The target is a nuclear transport factor 2 family protein from Rhodobacterales: MTHPLPAPIAGYIEEDNAGGDTARWFAEDAEVRDEGSTHEGREAIATWKRAAHAAYDYRSAVTGVEPGAAEGQLIVTCHVTGSFPGGEVMLRYRFTLDDGLIARLEIAP

The starting binder is a nanobody, numbered sequentially rather than by an antibody scheme: QVQLQESGGGLVQAGGSLRLSCAASGNTSGLSILGWYRQAPGKEREFVAGIISGELEYADSVKGRFTISRDNAKNTVYLQMNSLKPEDTAVYYCAARDGFFSPAYWGQGTQVTVSS

All structures and binding changes here are computed predictions, not laboratory measurements.

## Round 1: Three CDR3 positions

G99R, P103Y and A104M enlarge three residues in the binder's CDR3 loop. G99 grazes target D34, E35 and S37, P103 rests on target A55, and A104 brushes target Y56. The trio seems to diminish predicted affinity greatly, so the starting design remains the reference, the best design so far. No reliable binding pose emerges, which leaves the new contacts unknown.

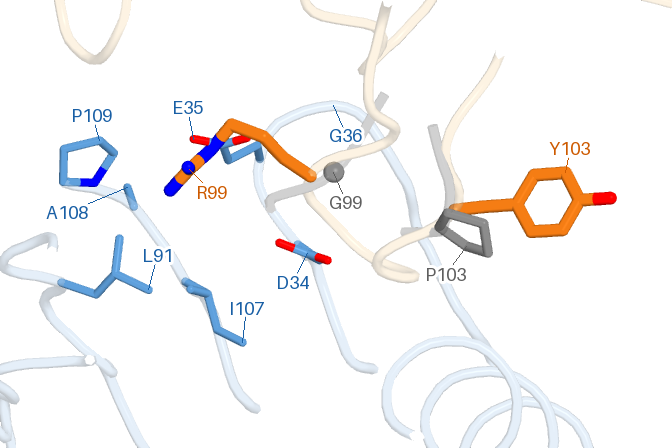
P103Y and G99R are laid onto the reference pose near target D34, E35 and I107, with old side chains gray, new ones orange and target residues blue. Here and below, any dashes link polar atoms that lie close in one sampled model; the text follows the consensus of the predictions, so the two can differ.

## Round 2: CDR2 and CDR3

S53Y, D98I and F101S come next. S53 skims target V89, and D98 forms backbone-to-backbone hydrogen bonds with target G36 and S37. F101 hydrogen-bonds through its backbone to target D34 and nestles among D34, W48, Y58, L91, Y93 and I107. Modelled binding worsens sharply, with no dependable pose. Serine probably cannot fill that largely hydrophobic pocket, though the other substitutions may contribute.

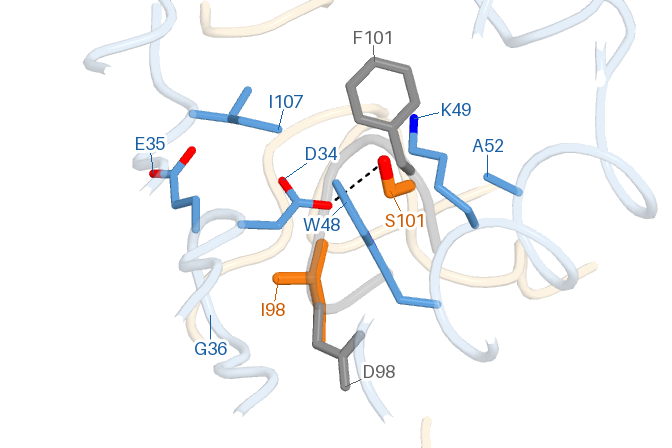
F101S and D98I are shown with target D34, G36, W48 and I107.

## Round 3: Lysine at 100

I52V and A104F alter light contacts, I52's being with target P85, G86 and E88. F100K replaces a residue that lies against target E35, F84, V89 and L91 and hydrogen-bonds through its backbone to D34 and E35. Adding all three is expected to make binding much weaker, and the variant cannot be placed confidently. Burying a charge on that greasy patch is a plausible cost.

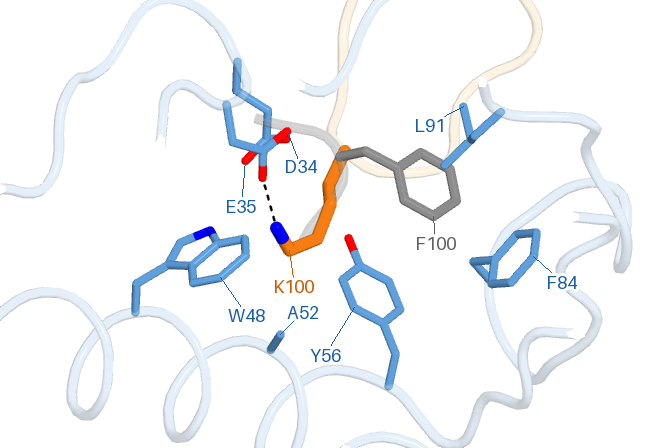
F100K is shown with target E35, F84 and L91.

## Round 4: Branched side chains

I52L, G99V and F100I put branched hydrocarbons at two lightly touching positions and on the target's V89 and L91 patch. The computed call is far worse, without a trustworthy pose. Hydrophobicity alone may not replace a flat ring, or valine may restrict a backbone that needs glycine.

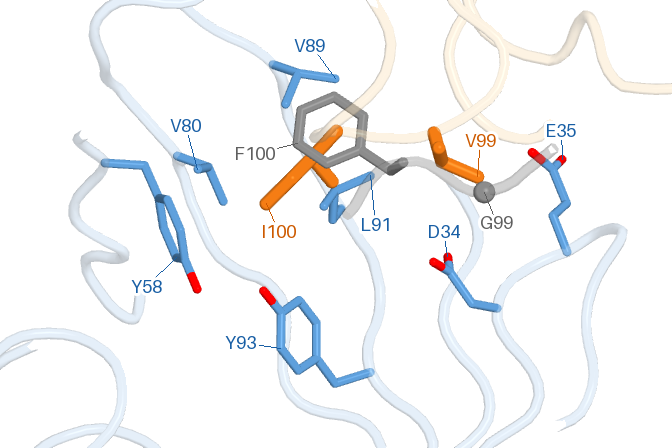
F100I and G99V are shown with target D34, V89 and L91.

## Round 5: Two prolines

S53P, D98L and S102P change the serine near target V89, the aspartate paired with target G36 and S37, and a serine whose backbone hydrogen-bonds to target Y56. The variant is predicted to show weaker binding than the reference. Its pose is uncertain, but proline restricts the backbone and lacks an amide hydrogen, which could disturb either loop.

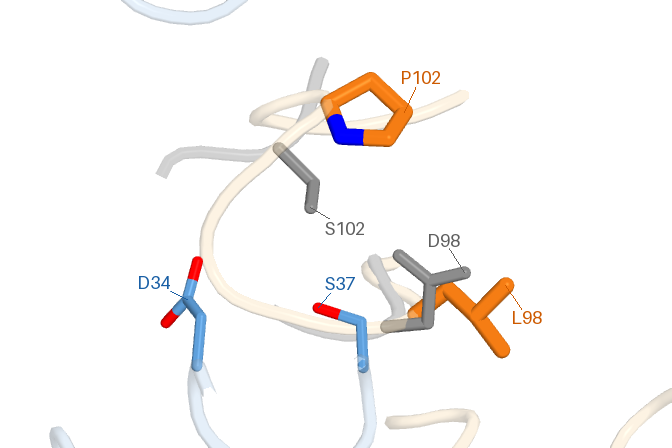
S102P and D98L are laid onto the reference pose beside target D34 and S37.

## Round 6: Rings in CDR3

D98F, G99Y and F101H rework the stretch running from target G36 into the W48 pocket. Taken together, they appear to disfavor binding strongly in the prediction, and no clear pose results. Two added rings may crowd the loop, while histidine is rather polar for the pocket.

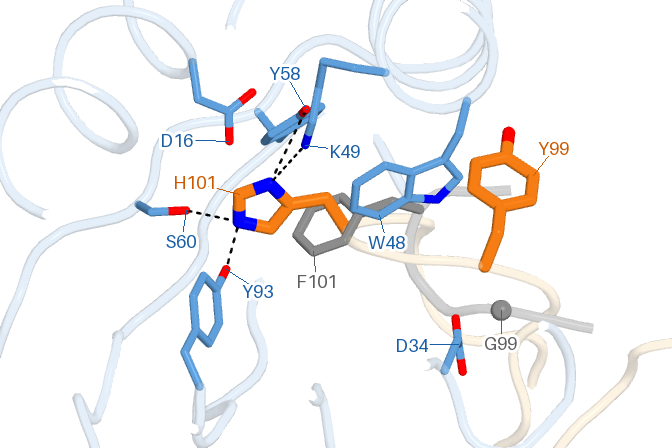
F101H and G99Y are shown with target D34, W48, Y58 and Y93.

## Round 7: CDR1 and CDR3

G30A, R97K and F100H alter a CDR1 glycine grazing target G36, an arginine salt-bridged to target E35, and the ring on target V89. They seem to diminish predicted affinity severely. With no credible pose, the cause is unclear, although histidine may suit the nonpolar patch poorly.

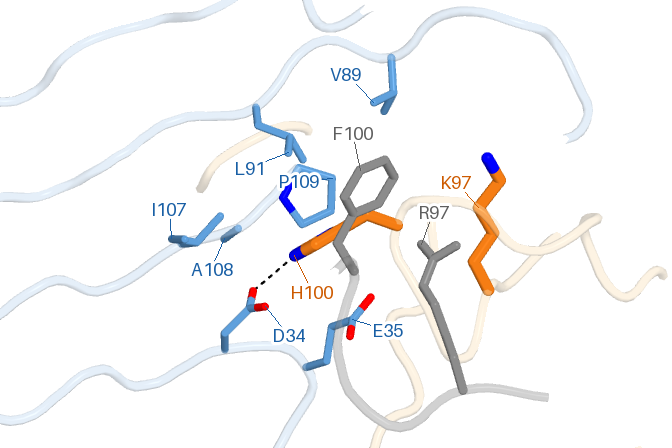
F100H and R97K are shown with target E35, V89 and L91.

## Round 8: All three loops

G30Y and I52R add bulk near target G36 and P85, while F100L removes the ring beside target L91. Computed binding worsens greatly, and the pose is unresolved. Leucine keeps position 100 hydrophobic, so either shape matters there or the added bulk is probably responsible.

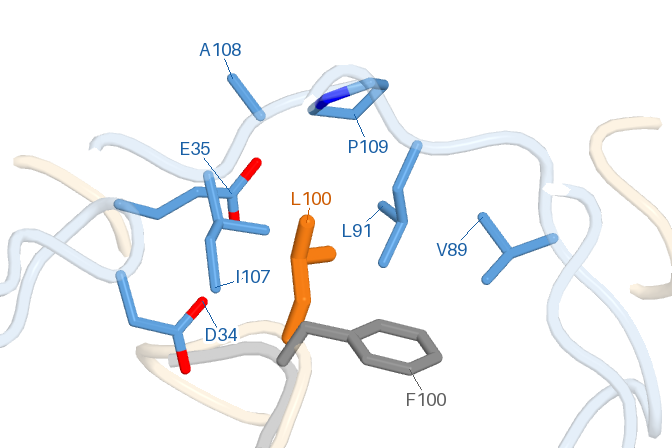
F100L is shown with target E35, V89, L91 and P109.

## Round 9: Both phenylalanines

I52L, near target P85, accompanies F100R and F101P, which replace both rings touching target L91. Adding these is expected to make binding far weaker. No convincing complex is predicted, probably because much of the binder's hydrophobic contact surface is gone.

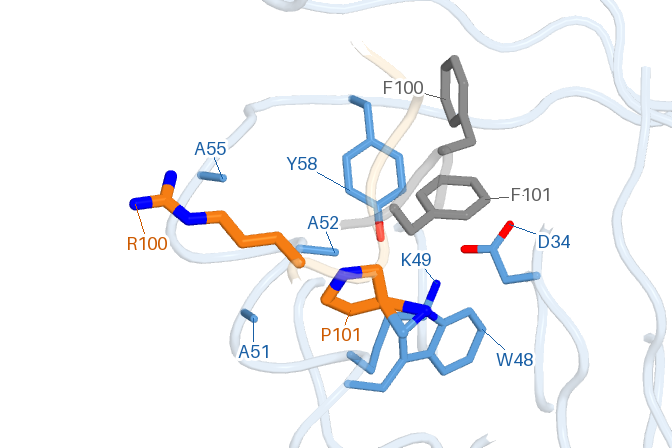
F101P and F100R are shown with target D34, W48 and Y58.

## Round 10: Alanines and a leucine

G99A, F101A and P103L change the glycine beside target E35, the ring in the W48 pocket and the proline on target A55. The predicted verdict is much worse, with no settled pose. Alanine at 101 would likely leave most of the pocket empty.

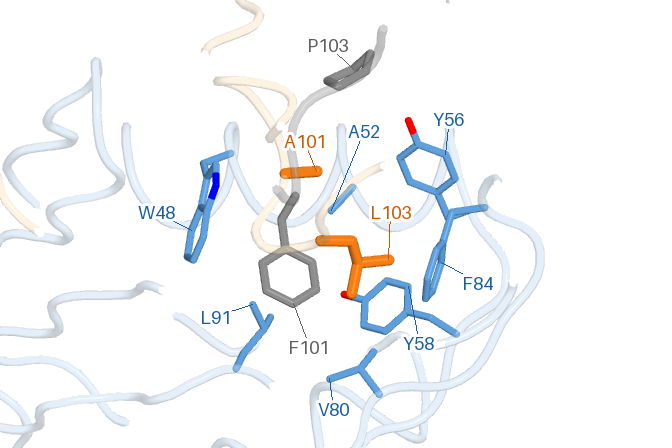
F101A and P103L are shown with target W48, Y56, Y58 and L91.

## Round 11: Relocating a ring

I52V shortens the residue near target P85, F101V removes the pocket's ring, and P103F adds one where proline meets target A55. This variant is expected to show far weaker binding than the reference. Its placement is unreliable, and a ring at 103 apparently cannot offset the other changes.

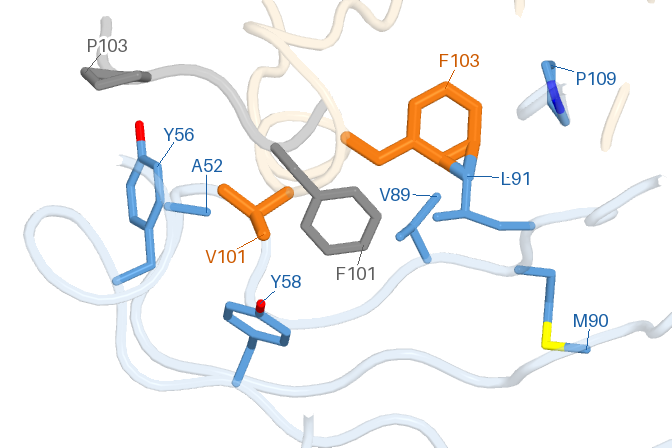
F101V and P103F are shown with target A52, Y56, Y58 and L91.

## Round 12: Light contacts

G30F, I52L and G99R affect residues that only brush the target, around G36, P85 and E35 respectively. As a set, they appear to disfavor modelled binding heavily, leaving no secure pose even with both original phenylalanines present. The glycines may matter for clearance or loop shape despite touching little.

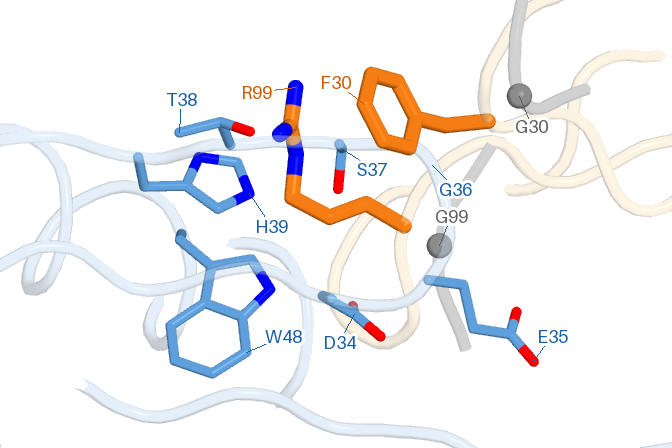
G99R and G30F are laid onto the reference pose near target D34, E35, G36 and S37.

## Round 13: Small side chains

G30A and G99A add methyl groups near target G36 and E35, and P103D makes the residue on target A55 acidic. They seem to diminish predicted affinity steeply, and the new contacts cannot be assigned. Even alanine may be too much at a glycine, or the loop may depend on proline's rigidity.

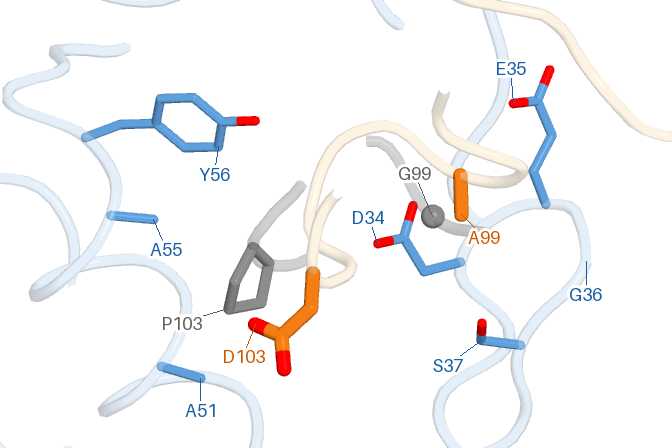
G99A and P103D are shown with target E35, S37, A55 and Y56.

## Round 14: Conservative exchanges

S29A changes a CDR1 residue without steady target contact. R97K and D98E preserve charge at the salt bridge to target E35 and the backbone pairing with target G36 and S37. Predicted binding improves, and all three substitutions enter the reference.

K97 hydrogen-bonds to target Y56 in place of the salt bridge, E98 keeps the backbone bond to target G36, and A29 still has no steady partner. The salt bridge thus looks dispensable, but these contacts do not clearly explain the gain.

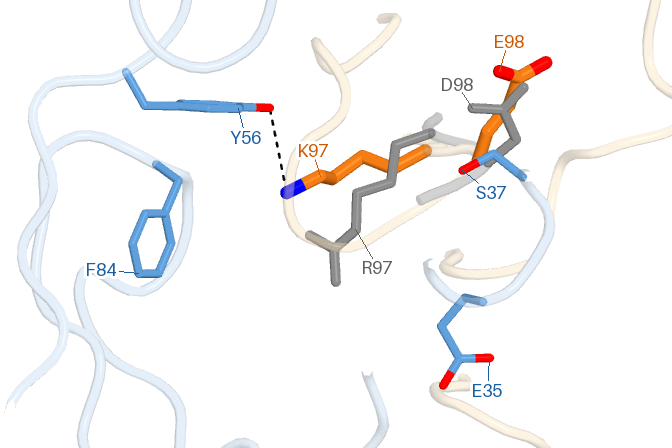
D98E and R97K are shown with target E35, S37, Y56 and F84.

## Round 15: Aspartates and a methionine

I33D, S53D and F100M surround target E35. In the new reference, I33 grazes it, S53 hydrogen-bonds to it and touches target P109, and F100 lies against target E35, V89, L91 and P109. Adding these is predicted to make binding weaker, so the reference stands.

D33 sits close to the like charge of target E35, and D53 loses the hydrogen bond, suggesting repulsion. M100 keeps the ring's contacts except target P109, and E98 gains a backbone bond to target S37, evidently without making up the difference.

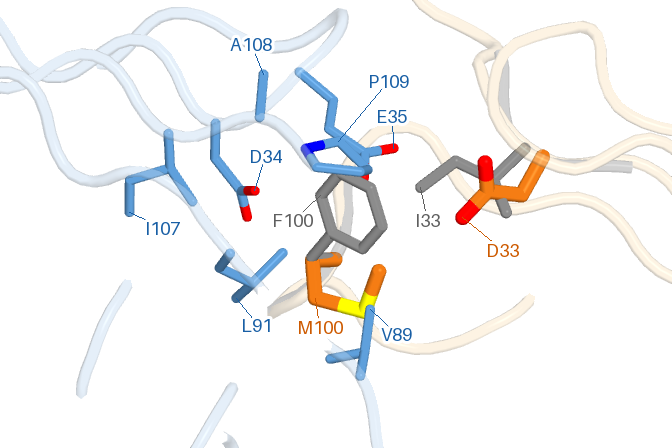
F100M and I33D are shown with target E35, V89, L91 and P109.

## Round 16: Phenylalanines at 98 and 99

E98F and G99F put rings in the stretch beside target G36 and S37, while F101L replaces the ring in the W48 pocket, which now also touches target V80. The computed call is far worse.

The binder adopts a different pose. F98 meets target P109 and loses the G36 bond, F99 lies among target Y56, Y58, V80, F84, V89 and L91, and L101 touches target D34, E35 and I107. Extensive new packing apparently cannot replace the original backbone bonds and pocket fit.

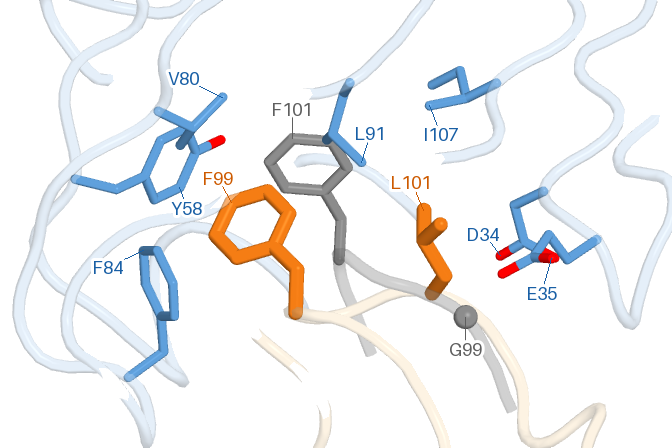
F101L and G99F are shown with target D34, Y58, F84 and I107.

## Round 17: Methionine at 101

G30R and E98N change two neighbors of target G36, and F101M puts a flexible chain in place of the ring against target W48. Together they appear to disfavor predicted binding strongly, with no reliable pose. Methionine may fit the aromatic-lined pocket poorly, though its effect is not isolated.

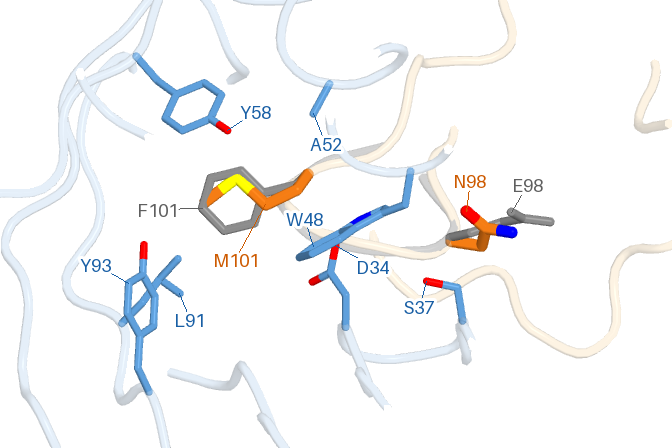
F101M and E98N are shown with target S37, W48, Y58 and Y93.

## Round 18: Three CDR2 positions

S53H replaces the serine touching target E35 and P109, while L56T and E57N change residues with no steady contact. The variant is predicted to show much stronger binding than the reference, and it becomes the new one.

H53 keeps the hydrogen bond to target E35 and rests against both E35 and P109. N57 reaches target G86, while T56 has no steady partner. Binder F47 and I52 take over from Y37 on target P85, and F100 gains a backbone bond to target E35 but stops packing against E35 and P109. A closer CDR2 fit and one less negative charge may both help, though no single substitution can be credited.

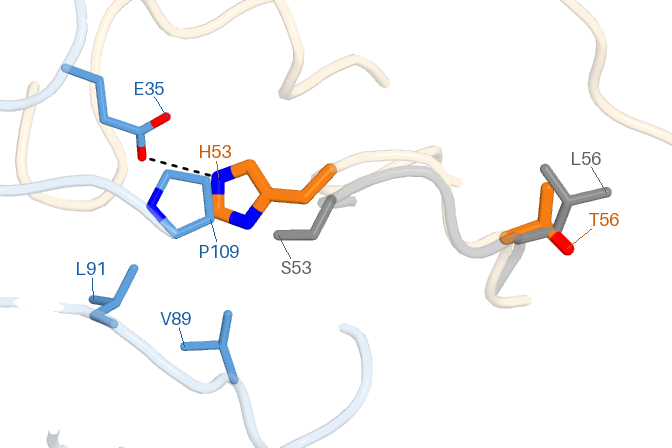
S53H and L56T are shown near target E35, V89 and P109, with the old binder laid onto the new pose.

## Round 19: Positions 32, 100 and 102

S32G, F100V and S102N alter a CDR1 serine grazing target E35, the ring on target F84, V89 and L91, and a serine now hydrogen-bonded to target D34 and S37. Modelled binding worsens greatly, and no dependable pose remains. Valine may be too short for the patch, and asparagine may not reproduce serine's bonding geometry.

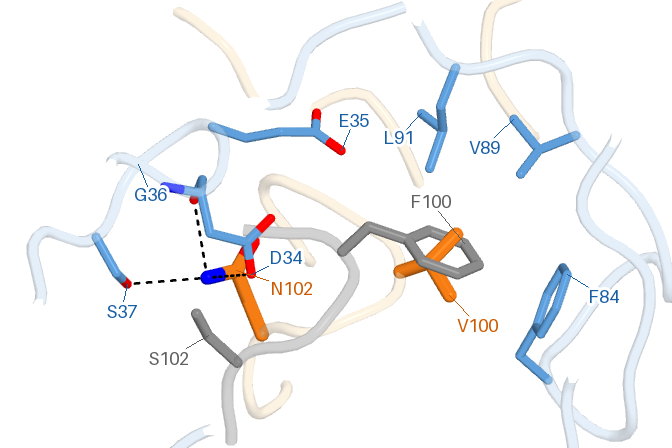
F100V and S102N are shown with target D34, S37, F84 and V89.

## What the predictions favor

The best design comes from round 18 and is predicted to bind far better than the start, with a confidently modelled interface. It carries S29A, S53H, L56T, E57N, R97K and D98E: QVQLQESGGGLVQAGGSLRLSCAASGNTAGLSILGWYRQAPGKEREFVAGIIHGETNYADSVKGRFTISRDNAKNTVYLQMNSLKPEDTAVYYCAAKEGFFSPAYWGQGTQVTVSS

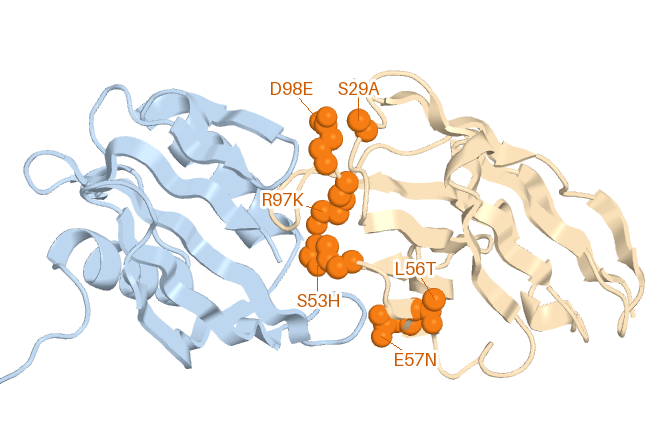
The whole final complex shows the target in pale blue, the binder in pale orange and side chains that differ from the start as orange spheres.

The predictions favor two phenylalanines in CDR3: F100 on target F84, V89 and L91, and F101 in the pocket lined by target W48, A52, Y58, L91, Y93 and I107. Their backbones hydrogen-bond to target D34, and F100's also to E35. Around them, the favored residues are polar: S102 bonds to target D34 and S37, E98 pairs with the backbone of target G36, and K97 reaches target Y56.

Outside CDR3, the predictions favor a hydrogen-bonding histidine at 53 beside target E35, a neutral asparagine at 57 against target G86, and hydrophobic F47 and I52 on target P85.

They argue against replacing either CDR3 phenylalanine, enlarging binder G30 or G99, changing S102 or P103, making position 98 hydrophobic, or placing acids at 33 and 53 beside target E35. Because every substitution comes with two others, these warnings are firmest where they recur in varied company, at binder positions 99, 100 and 101.